# Mutating a nanobody against 2'-deoxynucleoside 5'-phosphate N-hydrolase 1

The target was 2'-deoxynucleoside 5'-phosphate N-hydrolase 1, an enzyme that cleaves the base from deoxynucleoside monophosphates. The site spanned helices, strands and loops, and included both ends of the chain shown.

Target sequence: MKAYITCPISHTRERLNLLPEIKKIVEARGIEAFVFKEGGTPEEIFQRDYRELKTSDLLIAEVSERSHGVGIEIGLSYALGLKRILLIERGQYVSKLAEGIPDTILIEYKDSQELKELLDNALK

Starting nanobody, 116 residues: EVQLVESGGGLVQAGGSLRLFCAASGFTSDYKYTAWLRQAPGKRREWVALIFKDGILMYADSVKDRFTISRDNAKNTVSLQMNSLKPEDTAIYFCARSRPGRPALWGQGTQVTVSS

All structures and binding outcomes here were computed by a predictive model, and none was measured in an experiment. Numbering runs sequentially along each chain, without an antibody scheme.

The starting binder met the target's M1, D57, L58, K83 and C-terminal residues mainly through CDR2. CDR1 lay against target S56, D57, K83 and D103, and CDR3 against target Y78 and A79. Each trial mutated the parent sequence, meaning the best binder up to that point, and was compared with it.

## Trial 1: Y to F at position 33, L to I at position 57

The binder's Y33, in CDR1, packed against target K83 and D103 and hydrogen-bonded to D103. Its L57, in CDR2, formed a backbone-to-backbone hydrogen bond with target K124.

The variant ranked lower and was discarded. F33 rested on target L82 and K83 but had no hydroxyl to offer D103, while I57 only grazed target A122, L123 and K124. Either lost hydrogen bond could have been responsible.

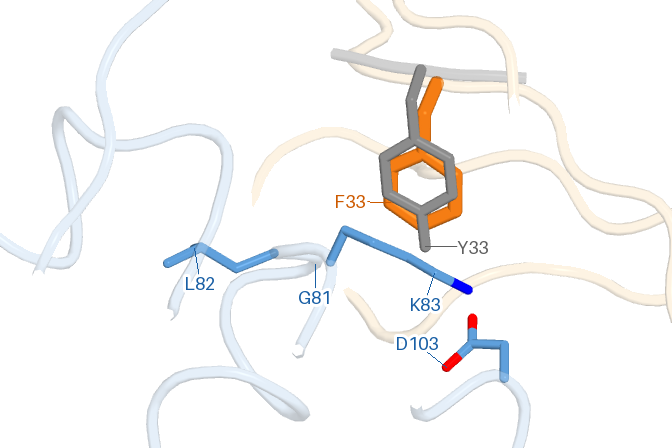
Y to F at position 33 near target G81, L82, K83 and D103, with the old side chain gray, the new one orange and target residues blue. Each close-up shows one of several predicted models, with close polar atoms joined by dashes; only those that persist from model to model count as bonds in the text.

## Trial 2: D to S at position 54, R to A at position 102

In CDR2, D54 touched target M1 and hydrogen-bonded to its backbone. In CDR3, R102 made a backbone hydrogen bond with target A79.

Together the mutations were predicted to stabilize the complex, and both entered the parent sequence. S54 still touched M1, without the hydrogen bond, and A102 kept the bond to A79, which needed no long side chain. Two charges had been removed, but the contacts did not explain the gain.

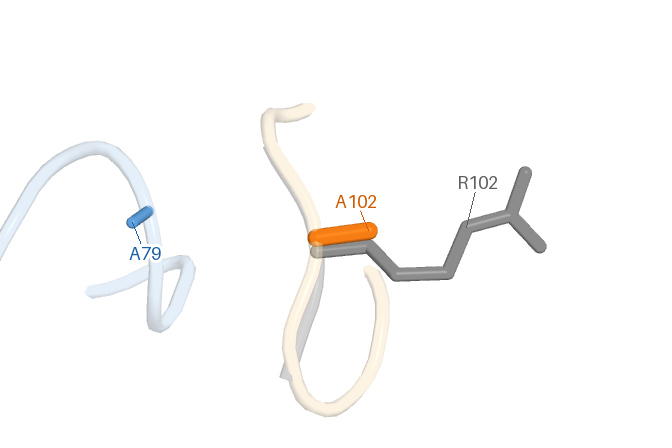
R to A at position 102, beside target A79.

## Trial 3: K to Y at position 32, S to Y at position 54

K32 of CDR1 hydrogen-bonded to the backbone of target S56 and lay against target D57 and L82. The binder's S54 touched target M1.

This pair underperformed badly in silico and was dropped. The model could not place the variant reliably. Two bulky rings may have crowded the interface, or the lysine's charge may have been missed near the acidic D57.

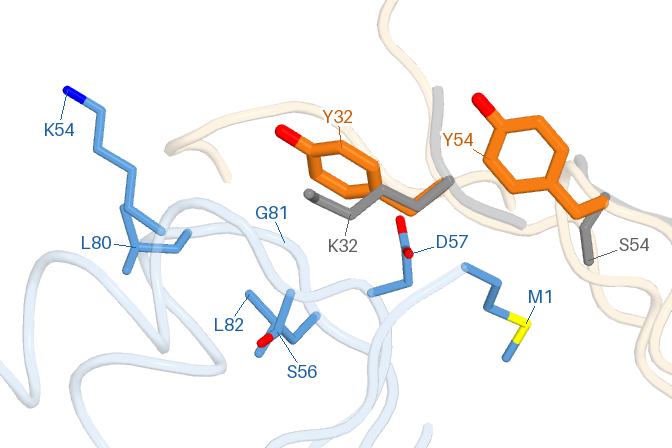
K to Y at position 32 and S to Y at position 54, overlaid on the parent's pose near target M1, S56, D57 and L82.

## Trial 4: K to R at position 32, F to N at position 52

The binder's K32 again held the backbone of target S56. F52, in CDR2, packed against four target residues: M1, D57, L58 and K83.

The mutations were expected to reduce affinity sharply and were not kept. No dependable binding geometry emerged. Arginine preserved the positive charge, so replacing the hydrophobic ring with a small amide seemed the likelier cause, although this trial could not separate the two.

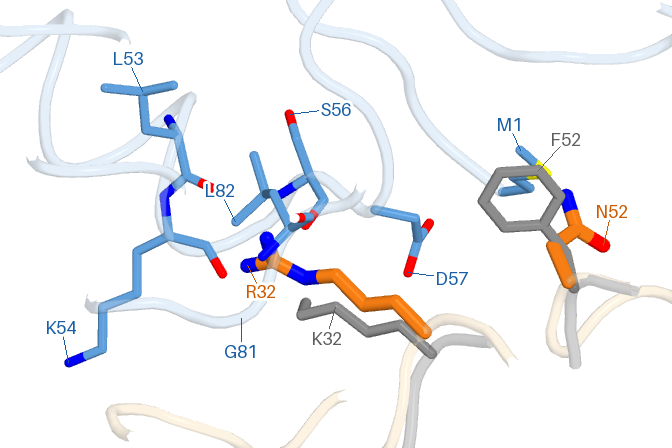
K to R at position 32 and F to N at position 52, overlaid on the parent's pose near target M1, S56 and D57.

## Trial 5: F to M at position 52, G to S at position 101

The ring of binder F52 sat among target M1, D57, L58 and K83, whereas G101, in CDR3, merely brushed target A79 and L80.

The variant ranked far lower and was rejected, with its placement left uncertain. Methionine, though hydrophobic, may have been a poor substitute for a rigid, flat ring. Serine could also have restricted a loop shape that glycine allowed.

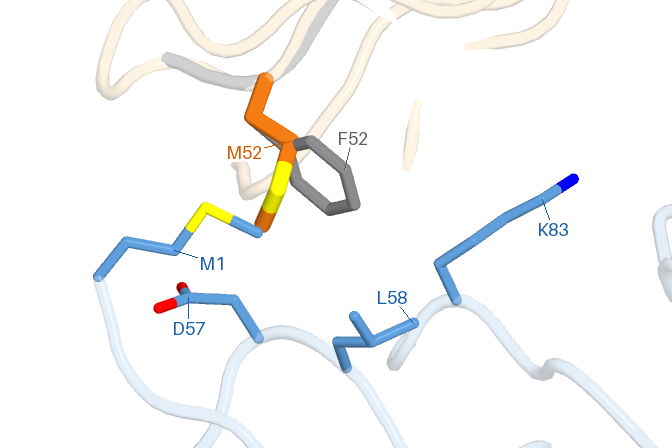
F to M at position 52, overlaid on the parent's pose among target M1, D57, L58 and K83.

## Trial 6: F to H at position 52, L to V at position 57

Both positions lay in CDR2, where F52 covered the patch around target M1 and L58, and L57 paired with the backbone of target K124.

A large destabilization of the complex was predicted, so the parent sequence stood. The model settled on no trustworthy arrangement. Histidine retained a ring, but a smaller and more polar one, and valine's branching close to the backbone may have disturbed the pairing.

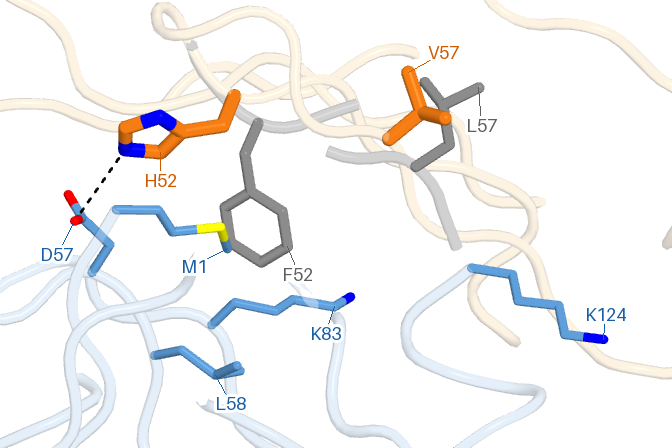
F to H at position 52 and L to V at position 57, with target M1, D57, L58, K83 and K124.

## Trial 7: S to N at position 54, A to F at position 104

The binder's S54 touched target M1, and A104, in CDR3, lay only lightly against target D103.

The variant underperformed in silico and was set aside. N54 still touched M1, while F104 packed against target Y78, P102 and D103 and hydrogen-bonded to Y78 through its backbone. Binder K32 and S98 gained hydrogen bonds too. However, binder F52 left target L58, and binder L57 and Y59 lost their backbone bonds to target K124 and A122. The binder appeared to have shifted, gaining contacts at CDR2's expense.

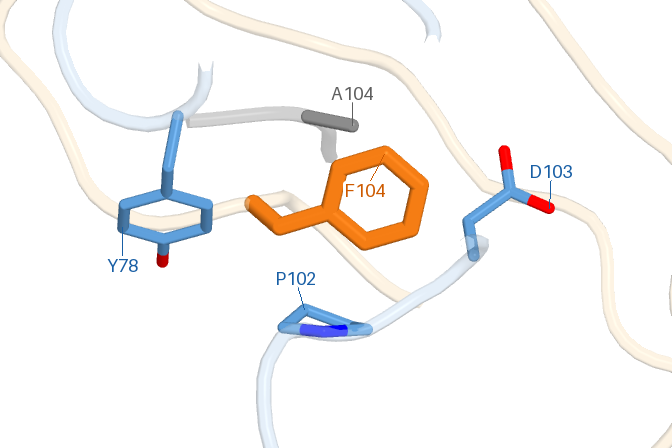
A to F at position 104, with target Y78, P102 and D103.

## Trial 8: I to T at position 56

I56, in CDR2, packed against the hydrophobic M1 and I31 of the target.

This mutation was expected to reduce affinity and was not retained. T56 reached only M1. Binder K32 gained a hydrogen bond to the backbone of target K54, but the backbone bonds to target K124 and A122 both disappeared. A smaller, more polar side chain probably suited this nonpolar patch less well.

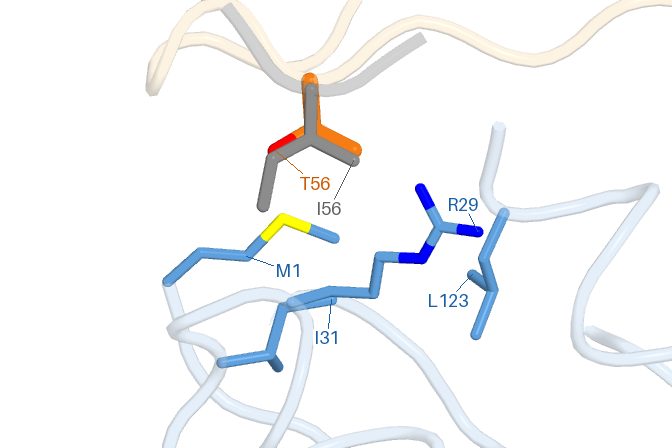
I to T at position 56, near target M1, R29, I31 and L123.

## Trial 9: F to N at position 52

Here the binder's F52, which contacted target M1, D57, L58 and K83, was mutated alone.

Asparagine ranked far below the parent sequence and was discarded. The complex could not be modelled with confidence, so this mutation alone was enough to produce a drop like that in trial 4. A short amide presumably could not cover the nonpolar surface of M1, L58 and the stem of K83.

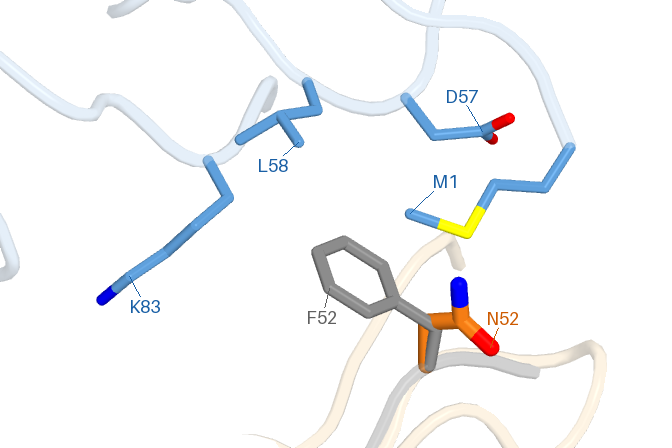
F to N at position 52, overlaid on the parent's pose among target M1, D57, L58 and K83.

## Trial 10: L to Y at position 57, P to I at position 103

The binder's L57 paired with the backbone of target K124, and P103, in CDR3, packed against target Y78.

The pair was predicted to destabilize the complex and was dropped. Y57 only skimmed target L123 and K124, and I103 scarcely reached Y78. Binder Y59 and A102 lost their backbone bonds to target A122 and A79. New hydrogen bonds, including those from binder D61 and K64 to target N121, apparently did not offset the loosening of two loops.

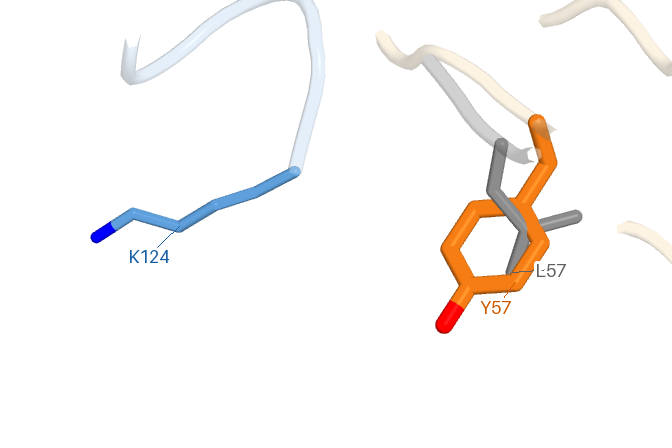
L to Y at position 57, beside target K124.

## Trial 11: L to I at position 57, A to G at position 102

Both original residues made backbone hydrogen bonds, binder L57 with target K124 and binder A102 with target A79.

The variant ranked lower, leaving the parent sequence unchanged. G102 kept its bond, but I57 lost its own, as in trial 1, and binder Y59 no longer packed against K124. The repetition suggested that isoleucine fitted poorly, although glycine's flexibility may have contributed.

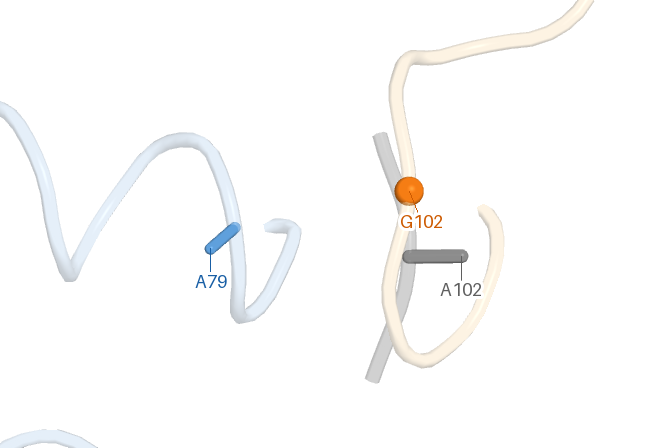
A to G at position 102, beside target A79.

## Trial 12: F to R at position 52

The binder's F52 lay against target M1, L58 and the charged pair D57 and K83.

Arginine was expected to reduce affinity greatly and was rejected. The model found no convincing way to dock the variant. Although arginine could in principle pair with D57, a positive charge beside K83 and two hydrophobic residues was probably unfavorable.

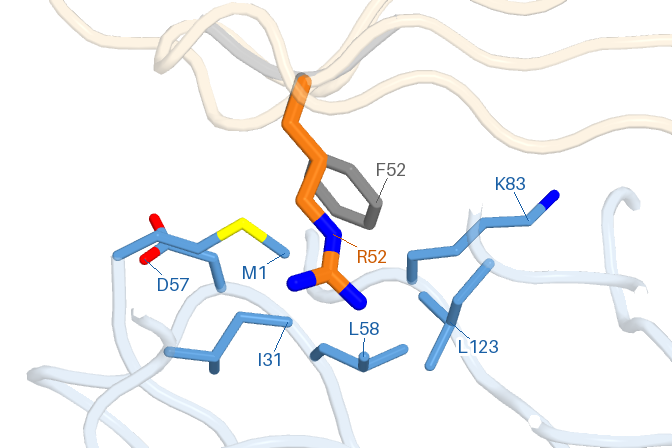
F to R at position 52, overlaid on the parent's pose near target M1, D57, L58 and K83.

## Trial 13: Y to W at position 33

The binder's Y33 packed against target K83 and D103 and hydrogen-bonded to the latter.

Tryptophan outperformed tyrosine in silico and was carried forward. W33 kept both packing contacts and traded the bond to D103 for one to the backbone of target G81. The indole offered a broader surface along with a hydrogen-bond donor, which the phenylalanine of trial 1 lacked, and this combination plausibly explained the gain.

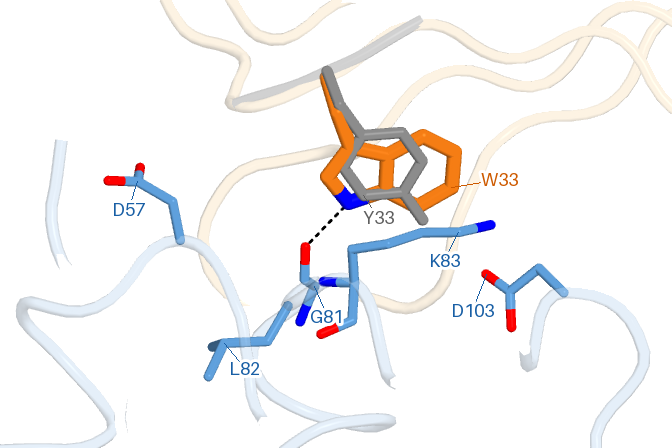
Y to W at position 33, with target D57, G81, L82, K83 and D103.

## Trial 14: K to M at position 32, G to I at position 101

Binder K32 hydrogen-bonded to the backbone of target S56, and binder G101 made glancing contact with target A79 and L80.

These mutations were predicted to destabilize the complex severely, and neither was kept. The variant's position on the target was unresolved. Methionine lacked lysine's hydrogen-bonding amino group, and isoleucine may have strained CDR3, but the two effects could not be distinguished.

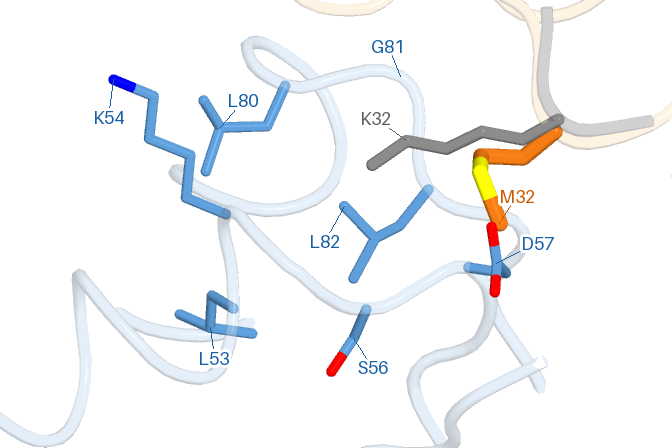
K to M at position 32, overlaid on the parent's pose near target K54, S56, D57 and L82.

## Trial 15: L to M at position 57, R to P at position 99

The binder's L57 held the backbone of target K124, while R99, in CDR3, lay at the fringe of target L80 and G81.

The pair was expected to enhance affinity, and the variant became the parent sequence. Unlike isoleucine and tyrosine, the unbranched M57 preserved the bond to K124. P99 made no consistent contact, but binder S98 now packed against target G81, and binder P103 against target A79. Proline may have stiffened CDR3 in a helpful shape, though neither mutation was tested alone.

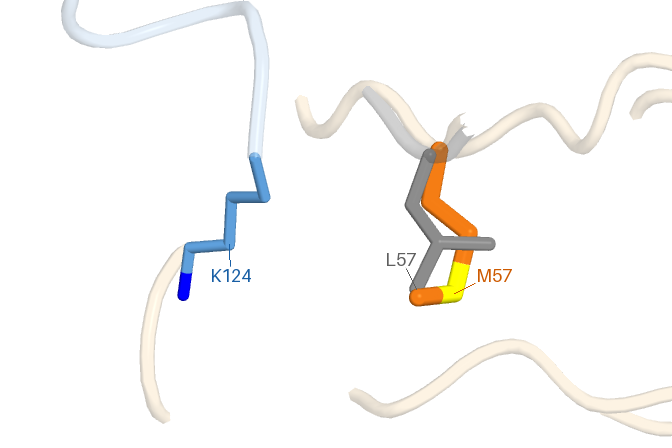
L to M at position 57, beside target K124.

## Trial 16: I to F at position 56, Y to F at position 59

In CDR2, I56 packed against target M1 and I31. Y59 made a backbone bond with target A122 and leaned on target K124.

The variant ranked about level with the parent sequence, which was retained. F56 extended its packing to target R29 and L123, and binder K32, D61 and K64 gained hydrogen bonds. Meanwhile F59 lost regular contact, binder M57 lost its bond to K124, and binder S54 and M58 left target M1 and I85, respectively. Gains and losses seemed to cancel.

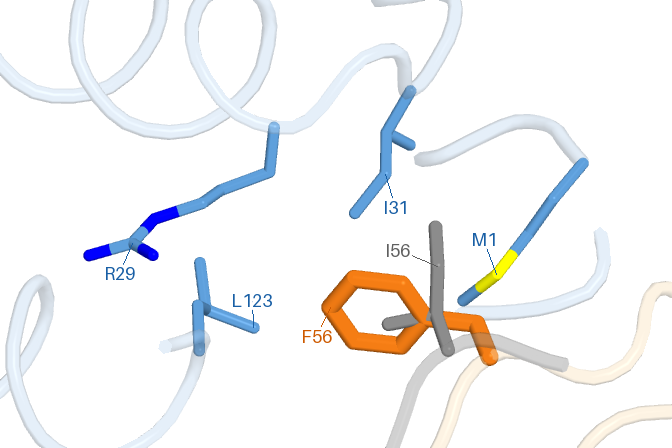
I to F at position 56, near target M1, R29, I31 and L123.

## The final design

The best design came from trial 15. It had a confidently modelled interface and ranked far higher than the start. Its mutations were Y to W at position 33, D to S at position 54, L to M at position 57, R to P at position 99 and R to A at position 102.

Final sequence: EVQLVESGGGLVQAGGSLRLFCAASGFTSDYKWTAWLRQAPGKRREWVALIFKSGIMMYADSVKDRFTISRDNAKNTVSLQMNSLKPEDTAIYFCARSPPGAPALWGQGTQVTVSS

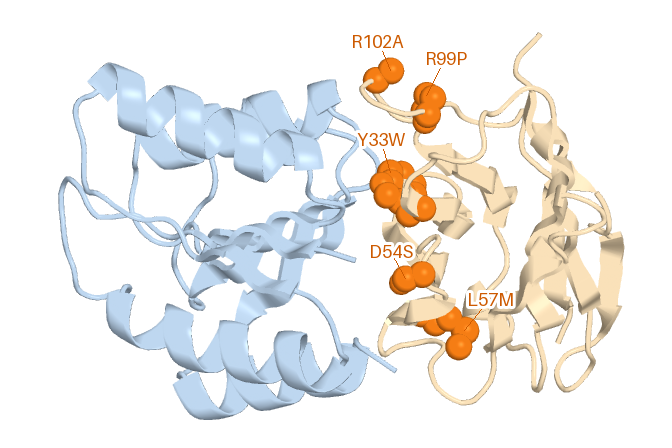
The final complex, with the target pale blue, the binder pale orange and side chains that differ from the start as orange spheres.

## What the target wanted from a binder

The predictions favored phenylalanine at binder position 52, against target M1, D57, L58 and K83. Asparagine and arginine each ranked far lower alone, as did methionine and histidine alongside other mutations. Position 33 was best served by tryptophan, a broad ring able to hydrogen-bond to target G81. Position 56 favored a sizeable hydrophobic side chain over threonine, facing target M1 and I31.

The backbone bonds from binder positions 57 and 59 to target K124 and A122 were generally worth preserving, although trial 16 offset their loss. Leucine or methionine at position 57 supported this pairing, while variants with isoleucine, valine or tyrosine ranked lower. Binder K32 and G101 were safest left alone, with the caveat that neither was mutated singly.

The favored CDR3 had P99, A102 and P103, and lay against target Y78, A79 and G81. Serine sufficed at position 54. Binder R44, salt-bridged to target E99, and the packing residues W47, L50, M58 and W106 also contributed contacts but were never varied. Overall, the predictions discouraged polar replacements in CDR2's hydrophobic contacts, and added bulk that won new contacts by displacing existing ones.